Fitting a nanobody to a DUF4286 family protein

This site on a DUF4286 family protein from Chloroflexota poses a problem of mixed chemistry. Nonpolar side chains lie among charged and polar ones across helix, strand and loop, so a binder must cover greasy surface without leaving buried polar groups unpaired.

Target sequence: MSNAVLLVYTNCPAEREAEFNRWYDEVHIPDLLREVPGIEAARRYRLSGPAPAMQLRDGSSAVAQYLAVYEITTDDTRGFMRRITEVSQDLGRRGRMFDGLQLVAAVTYTALGERQTAPA

Starting nanobody: QVQLQESGGGLVQAGGSLRLSCAASRSDFFVLSSNWYRQPPGMQRELVATIFMFGFTTYADSVKGRFTISRDRARNTVYLQMNSLKPEDTGVYYCNARVFDLDVMEFISYWGQGTQVTVSS

Predicted complex (target, then binder):
């Protein structure tokens, strides 16, 4: 088992931003924390400055306004990605997903070492 | 690999209707969005309509109220219902799917070969 992070970059319709954020924080993250083994913690972030568009393998590009960071423990990041995808599909079938969710990108990174903190 | 096959194009009089279909050759991937593009004669390809992974739809301003994108997950098929057609809707219509392919764990875009739509005045 190793520490890793999953970064999920998203957008939503501009006119539904409050609804998107409320759903994400109050429904989606709790659902994932409960249903996806290996998620230790989650925090969401809004883009605070200029960023380059993300070049995707399909040749498209987009600037993601939102990032969800999941701290995870796994010995198989491919298996983890498969599991969270399957859980999300199941949540969709149960009417628990926000229909305006626009997934821009998702990627995992494995930790190289311990967390370092600033001197007190 | 996924193959997308468009059908339903043809010649129609202005004011008429057509329904385009885009069938996928398999269903073992996670669809993030399905899109219809069109390429009018002598012009660049342009996005016409999108249906996102959980059902939200968007449309180009030029087709709002006339075109409807929909999806039948059981048949791996996406549709474009085109009503009140105008000569300026003439072009080759392409379907596109942006997916997370679980076999290779990558975000991949697939394109159909296109279907001709010709709207006569």
């Amino acid at each position: 088992m190793s520490n890793a992070v999953l970064l999920v970059y998203t957008n939503c319709p501009a006119e539904r931003e409050a609804e998107f954020n409320r759903w994400y924080d109050e429904v989606h993250i709790p659902d994932l924390l409960r249903e996806v083994p290996g998620i230790e913690a989650a925090r969401r972030y809004r883009l605070s400055g200029p960023a380059p568009a993300m070049q995707l393998r399909d040749g498209s590009s987009a600037v993601a306004q939102y990032l969800a960071v999941y701290e995870i423990t796994t010995d198989d990041t491919r298996g983890f990605m498969r599991r969270i995808t399957e859980v999300s599909q199941d949540l969709g079938r149960r009417g628990r997903m926000f229909d305006g969710l626009q997934l821009v990108a998702a990627v995992t990174y494995t930790a190289l070492g311990e967390r370092q903190t600033a001197p007190a | 690999q996924v193959q997308l096959q468009e059908s339903g194009g043809g010649l129609v009089q202005a004011g008429g209707s057509l329904r385009l279909s885009c069938a996928a050759s398999r269903s073992d991937f996670f669809v993030l969005s399905s899109n219809w593009y069109r390429q009018p004669p002598g012009m660049q390809r342009e996005l016409v309509a999108t249906i996102f992974m959980f059902g939200f739809t968007t449309y180009a301003d030029s087709v709002k109220g006339r075109f409807t994108i929909s999806r039948d997950r059981a048949r791996n098929t996406v549709y474009l219902q085109m009503n009140s057609l105008k000569p300026e809707d003439t072009g080759v219509y392409y379907c596109n799917a942006r997916v997370f392919d679980l076999d290779v764990m990558e975000f991949i875009s697939y394109w159909g070969q296109g279907t001709q739509v010709t709207v006569s005045s």

Numbering runs sequentially along each chain, not by an antibody scheme, and residues belong to the binder unless labelled as the target's. Initially, CDR1 reaches target T85, Q89 and L103, CDR2 lies around target M97 to Q102, and CDR3 spans target R57, M81 and A106. All structures and binding outcomes here are computer predictions, not measurements. Each mutant is built on and compared with the baseline, the best design so far.

1. F30W/L102D is computed to be unfavorable. W30 keeps the contacts with target T85 and Q89 and adds S88, while D102 trades leucine's packing on target T85 for a salt bridge to target R82. Stripping water from the carboxylate may cost more than the bridge repays, though the larger ring could also be responsible.

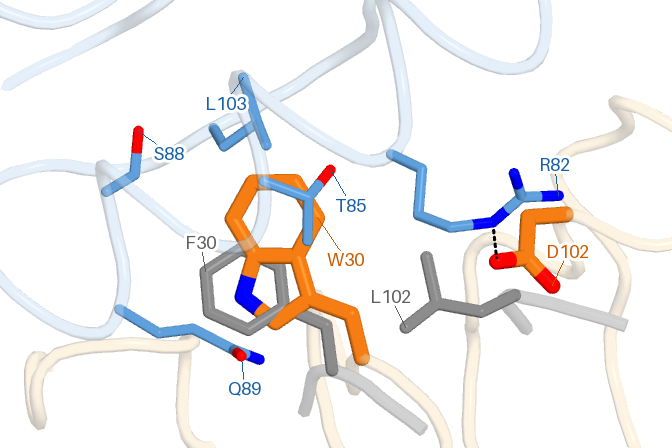
F30W/L102D beside target R82, T85, S88 and Q89, with old side chains gray, new ones orange and target residues blue. In every panel, a dashed line is a polar contact in that particular model; the text counts only contacts that most of the models share.

2. F30H/F54L comes out strongly unfavorable. In the baseline, F30 rests on the target helix and F54 against target G92, M97, D99 and L101. The mutant cannot be placed reliably, so poorer packing by polar histidine or smaller leucine is only a guess.

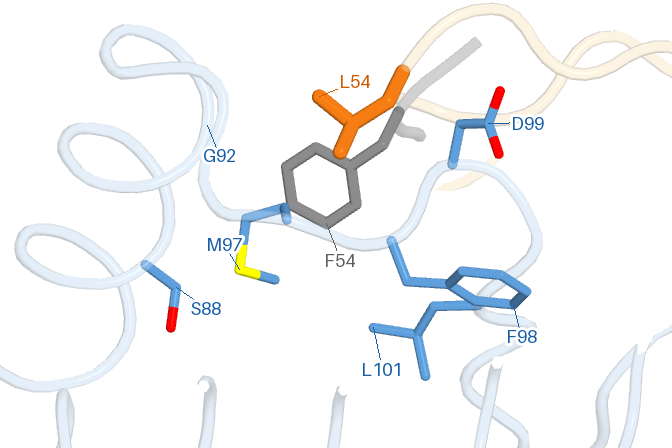
F54L among target G92, M97, D99 and L101.

3. S33D/F52Y is computed to be favorable and becomes the baseline. Residue 33 makes no consistent target contact before or after, and Y52 lies against target Q102 as phenylalanine did. A hydroxyl may suit that polar neighbor, but the contacts do not explain the gain.

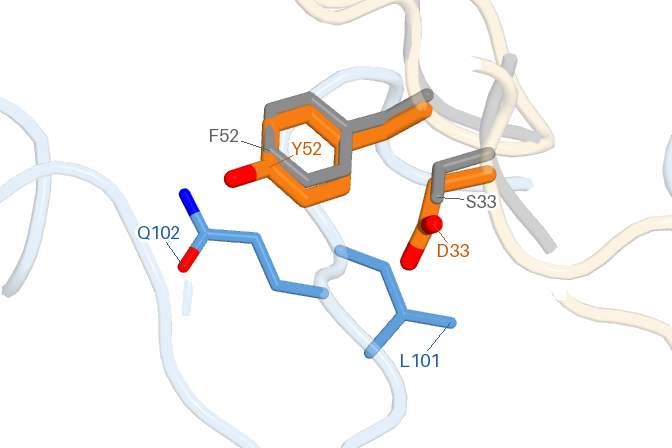
S33D/F52Y with target L101 and Q102.

4. For F30Q/I108K the prediction is neutral, and the baseline stands. Q30 preserves packing on target T85 and Q89 and hydrogen-bonds to the latter, while K108 loses a marginal touch on target D58. This polar stretch of helix apparently does not require an aromatic partner.

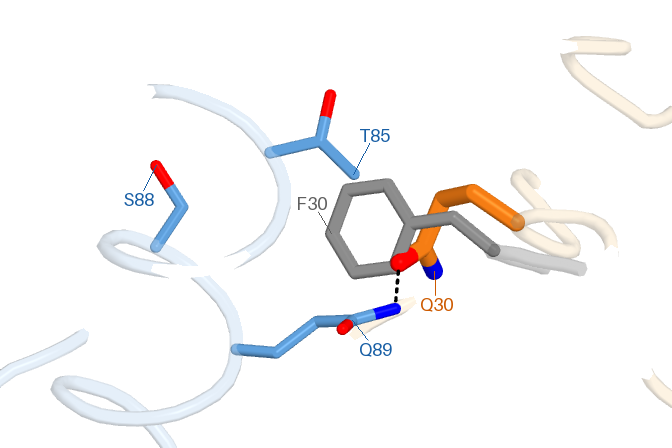
F30Q beside target T85, S88 and Q89.

5. Y52D/F100N is computed to be very unfavorable. The rings that covered target Q102 and M81 give way to short polar groups, and no dependable binding geometry emerges. Lost packing is a plausible cause at either position.

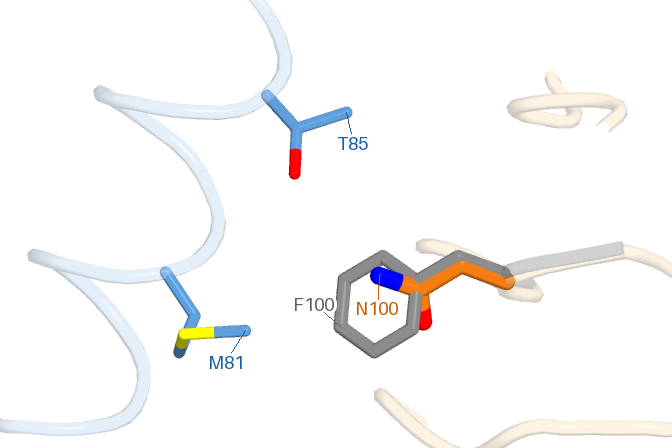
F100N, overlaid on the baseline pose, near target M81 and T85.

6. With F30S/F100P, the result is sharply unfavorable. The two phenylalanines lay along the target helix, at T85 and Q89 and at M81 respectively, whereas the mutant's placement is uncertain. Both replacements offer less surface, and proline may also distort CDR3.

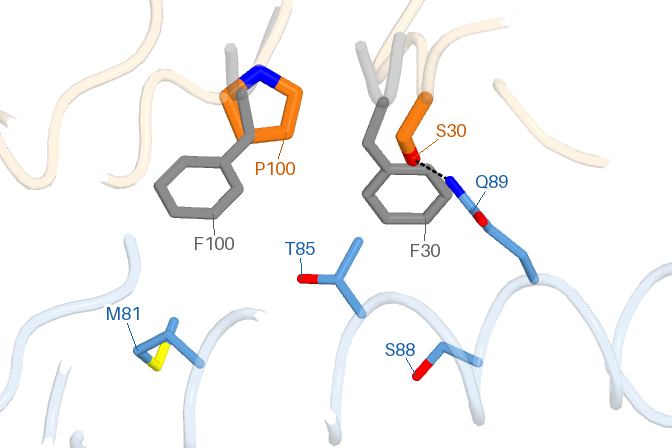
F30S/F100P with target M81, T85, S88 and Q89.

7. Y52L/G55I is predicted to be highly unfavorable. Y52 had packed against target Q102 and G55 had grazed target D99, but no trustworthy complex shows the new contacts. The ring may be missed, or branched isoleucine may strain a CDR2 conformation that glycine allows.

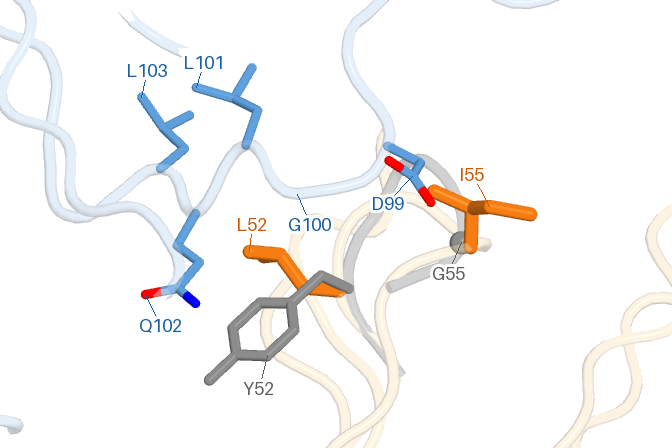
Y52L/G55I, overlaid on the baseline pose, along target D99 to L103.

8. L32I/F56G/M105V is computed to be favorable, and all three edits join the baseline. I32 still meets target L103, and V105 keeps target R78 while leaving M81. G56 gives up packing on target P13 and G100 but retains its backbone hydrogen bond to target D99, a residue that F54 no longer packs against. Less bulk may let the loops settle better, although no single edit can take the credit.

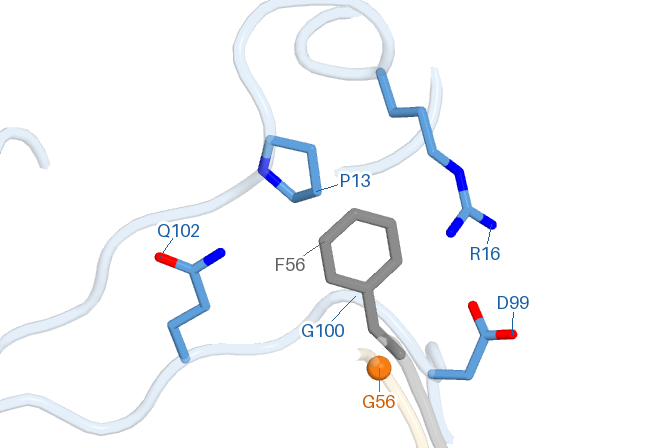
F56G near target P13, D99 and G100.

9. The computed effect of F54M/F107I is strongly unfavorable. Residue 54 shifts from target G92, M97 and L101 to M97, F98 and D99. Where F107 covered target L103, A105 and A106, isoleucine only skims the strand, and a new contact between S109 and target D58 does not compensate. Flat rings probably cover these nonpolar patches better.

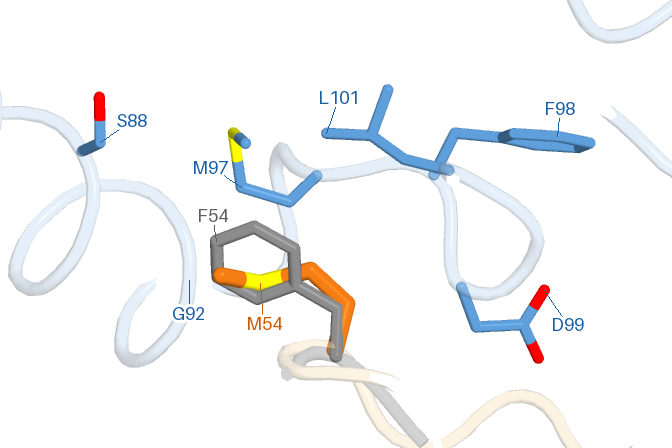
F54M among target G92, M97, F98, D99 and L101.

10. M53A/V99I/V104T leaves the prediction essentially unchanged and is not kept. None of these positions steadily engages the target in the baseline. T104 gains a backbone hydrogen bond to target R78, with no evident net benefit.

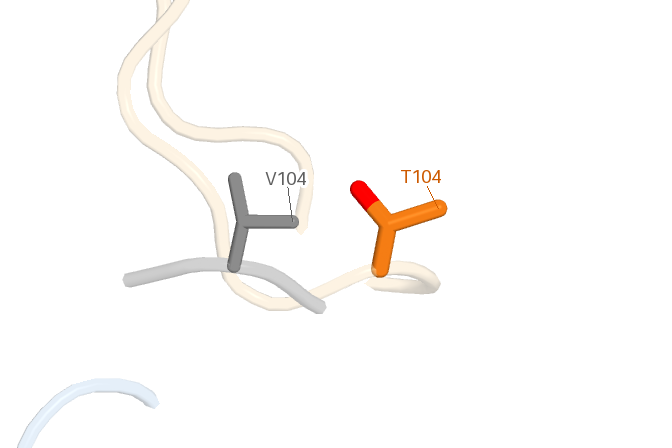
V104T, with the old binder overlaid on the new pose and no target residue near enough to draw.

11. F30M/V104T is computed to be neutral, so the baseline stays. Methionine takes over the packing on target T85 and Q89, T104 brushes target R78, and S109 gains contact with target D58. As with glutamine, a long flexible side chain seems an adequate substitute for F30.

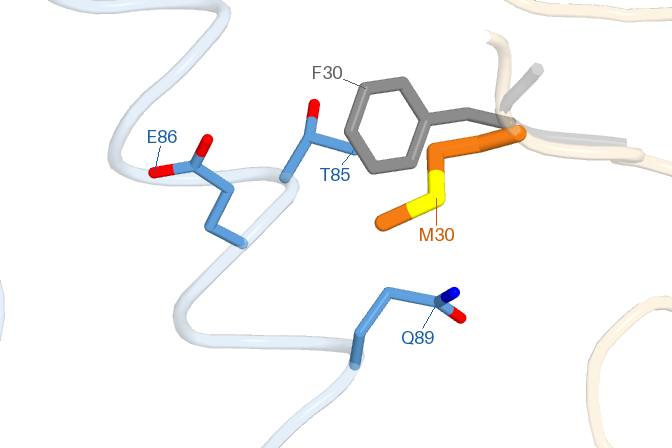
F30M beside target T85, E86 and Q89.

12. V31P/G56Y is modelled as unfavorable by a wide margin. Y56 keeps the backbone bond to target D99 and adds packing on target P13, G100 and Q102, while F54 regains target D99. Residue 31 stays out of contact, but F30 loses target T85. Proline may bend CDR1, or bulk at 56 may be costly despite the added contacts.

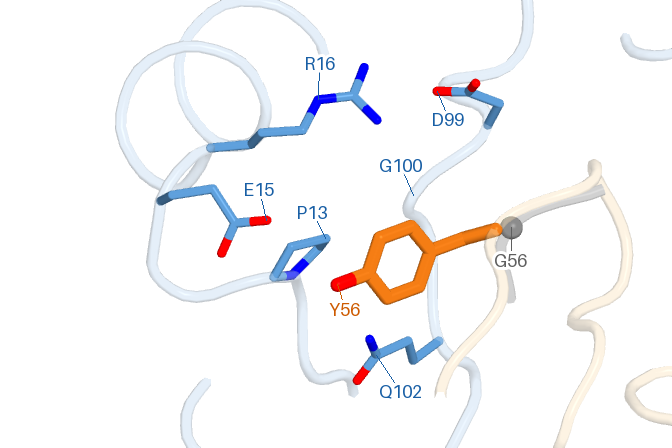
G56Y near target P13, D99, G100 and Q102.

13. For F54Y/E106N, the computed outcome is unfavorable. Y54 retains the ring's packing and hydrogen-bonds to the backbone of target S88, while N106 loses the salt bridge to target R57. Either the lost charge pair or the cost of burying a hydroxyl could account for this.

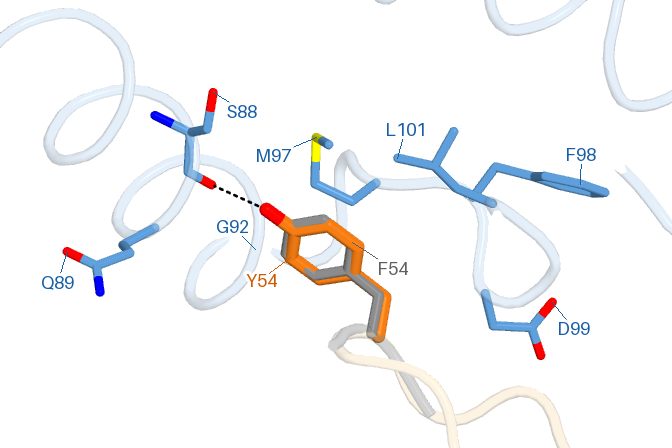
F54Y among target S88, G92, M97 and L101.

14. V31A/V104T/I108L makes no clear predicted difference and is set aside. Residues 31 and 108 remain off the target, and the T104 backbone bonds to target R78. Meanwhile L102 loses target R82, F107 loses target L103, and E106 loses its bridge to target R57. That bridge may therefore be dispensable, unless the new bond offsets it.

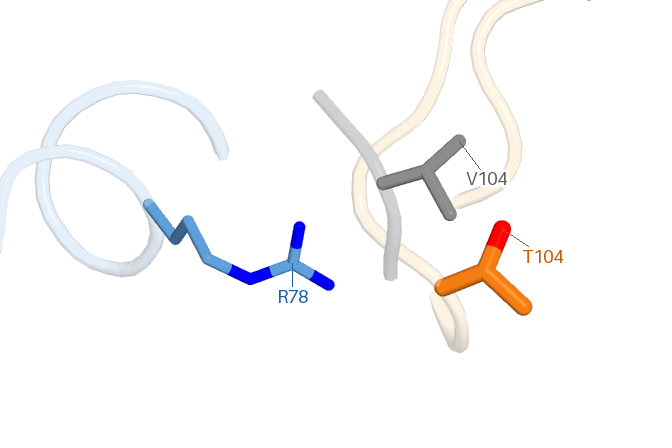
V104T near target R78, with the old binder overlaid on the new pose.

15. D33E/Y52R/F107M is computed to be heavily unfavorable. Residue 33 loses a faint touch on target L103, and R52 still lies against target Q102. M107 holds target L103 but releases A105 and A106. New contacts of F54 with target S88 and S109 with target D58 do not rescue it. Reduced strand coverage or the positive charge at 52 may be to blame.

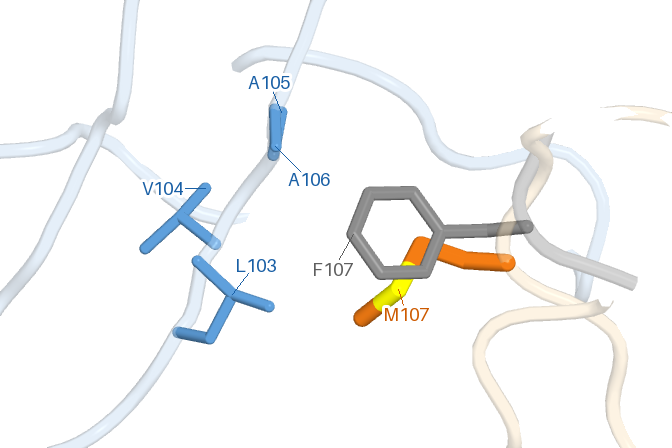
F107M along target L103, V104, A105 and A106.

The best design is mutant 8, which carries L32I/S33D/F52Y/F56G/M105V. Its predicted binding is far more favorable than the start's, and its interface is modelled with confidence.

Final nanobody: QVQLQESGGGLVQAGGSLRLSCAASRSDFFVIDSNWYRQPPGMQRELVATIYMFGGTTYADSVKGRFTISRDRARNTVYLQMNSLKPEDTGVYYCNARVFDLDVVEFISYWGQGTQVTVSS

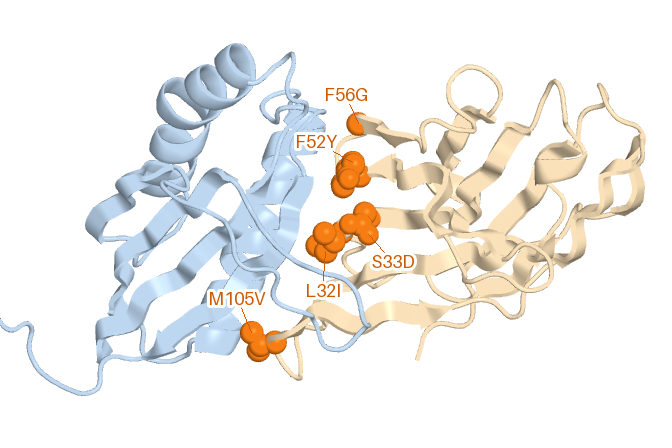
The final complex, with the target pale blue, the binder pale orange and side chains that differ from the start as orange spheres.

For this target, the predictions favor a set of aromatic rings: Y52 on target Q102, F54 on target G92, M97 and L101, F100 on target M81, and F107 on target L103, A105 and A106. Every mutant lacking one of these rings fares much worse, though always alongside other edits. Position 30 accepts phenylalanine, glutamine or methionine against the helix.

Around the rings, the favored design has aliphatic I32, L102 and V105 on target L103, R82 and R78 respectively, aspartate at 33, and a glycine at 56 that binds through its backbone. R98 hydrogen-bonds to the target strand's backbone, and E106 pairs with target R57, perhaps optionally. The predictions argue against shrinking the four rings, and suggest caution with loop prolines, bulk at 55 and 56, and trading packing for new polar bonds.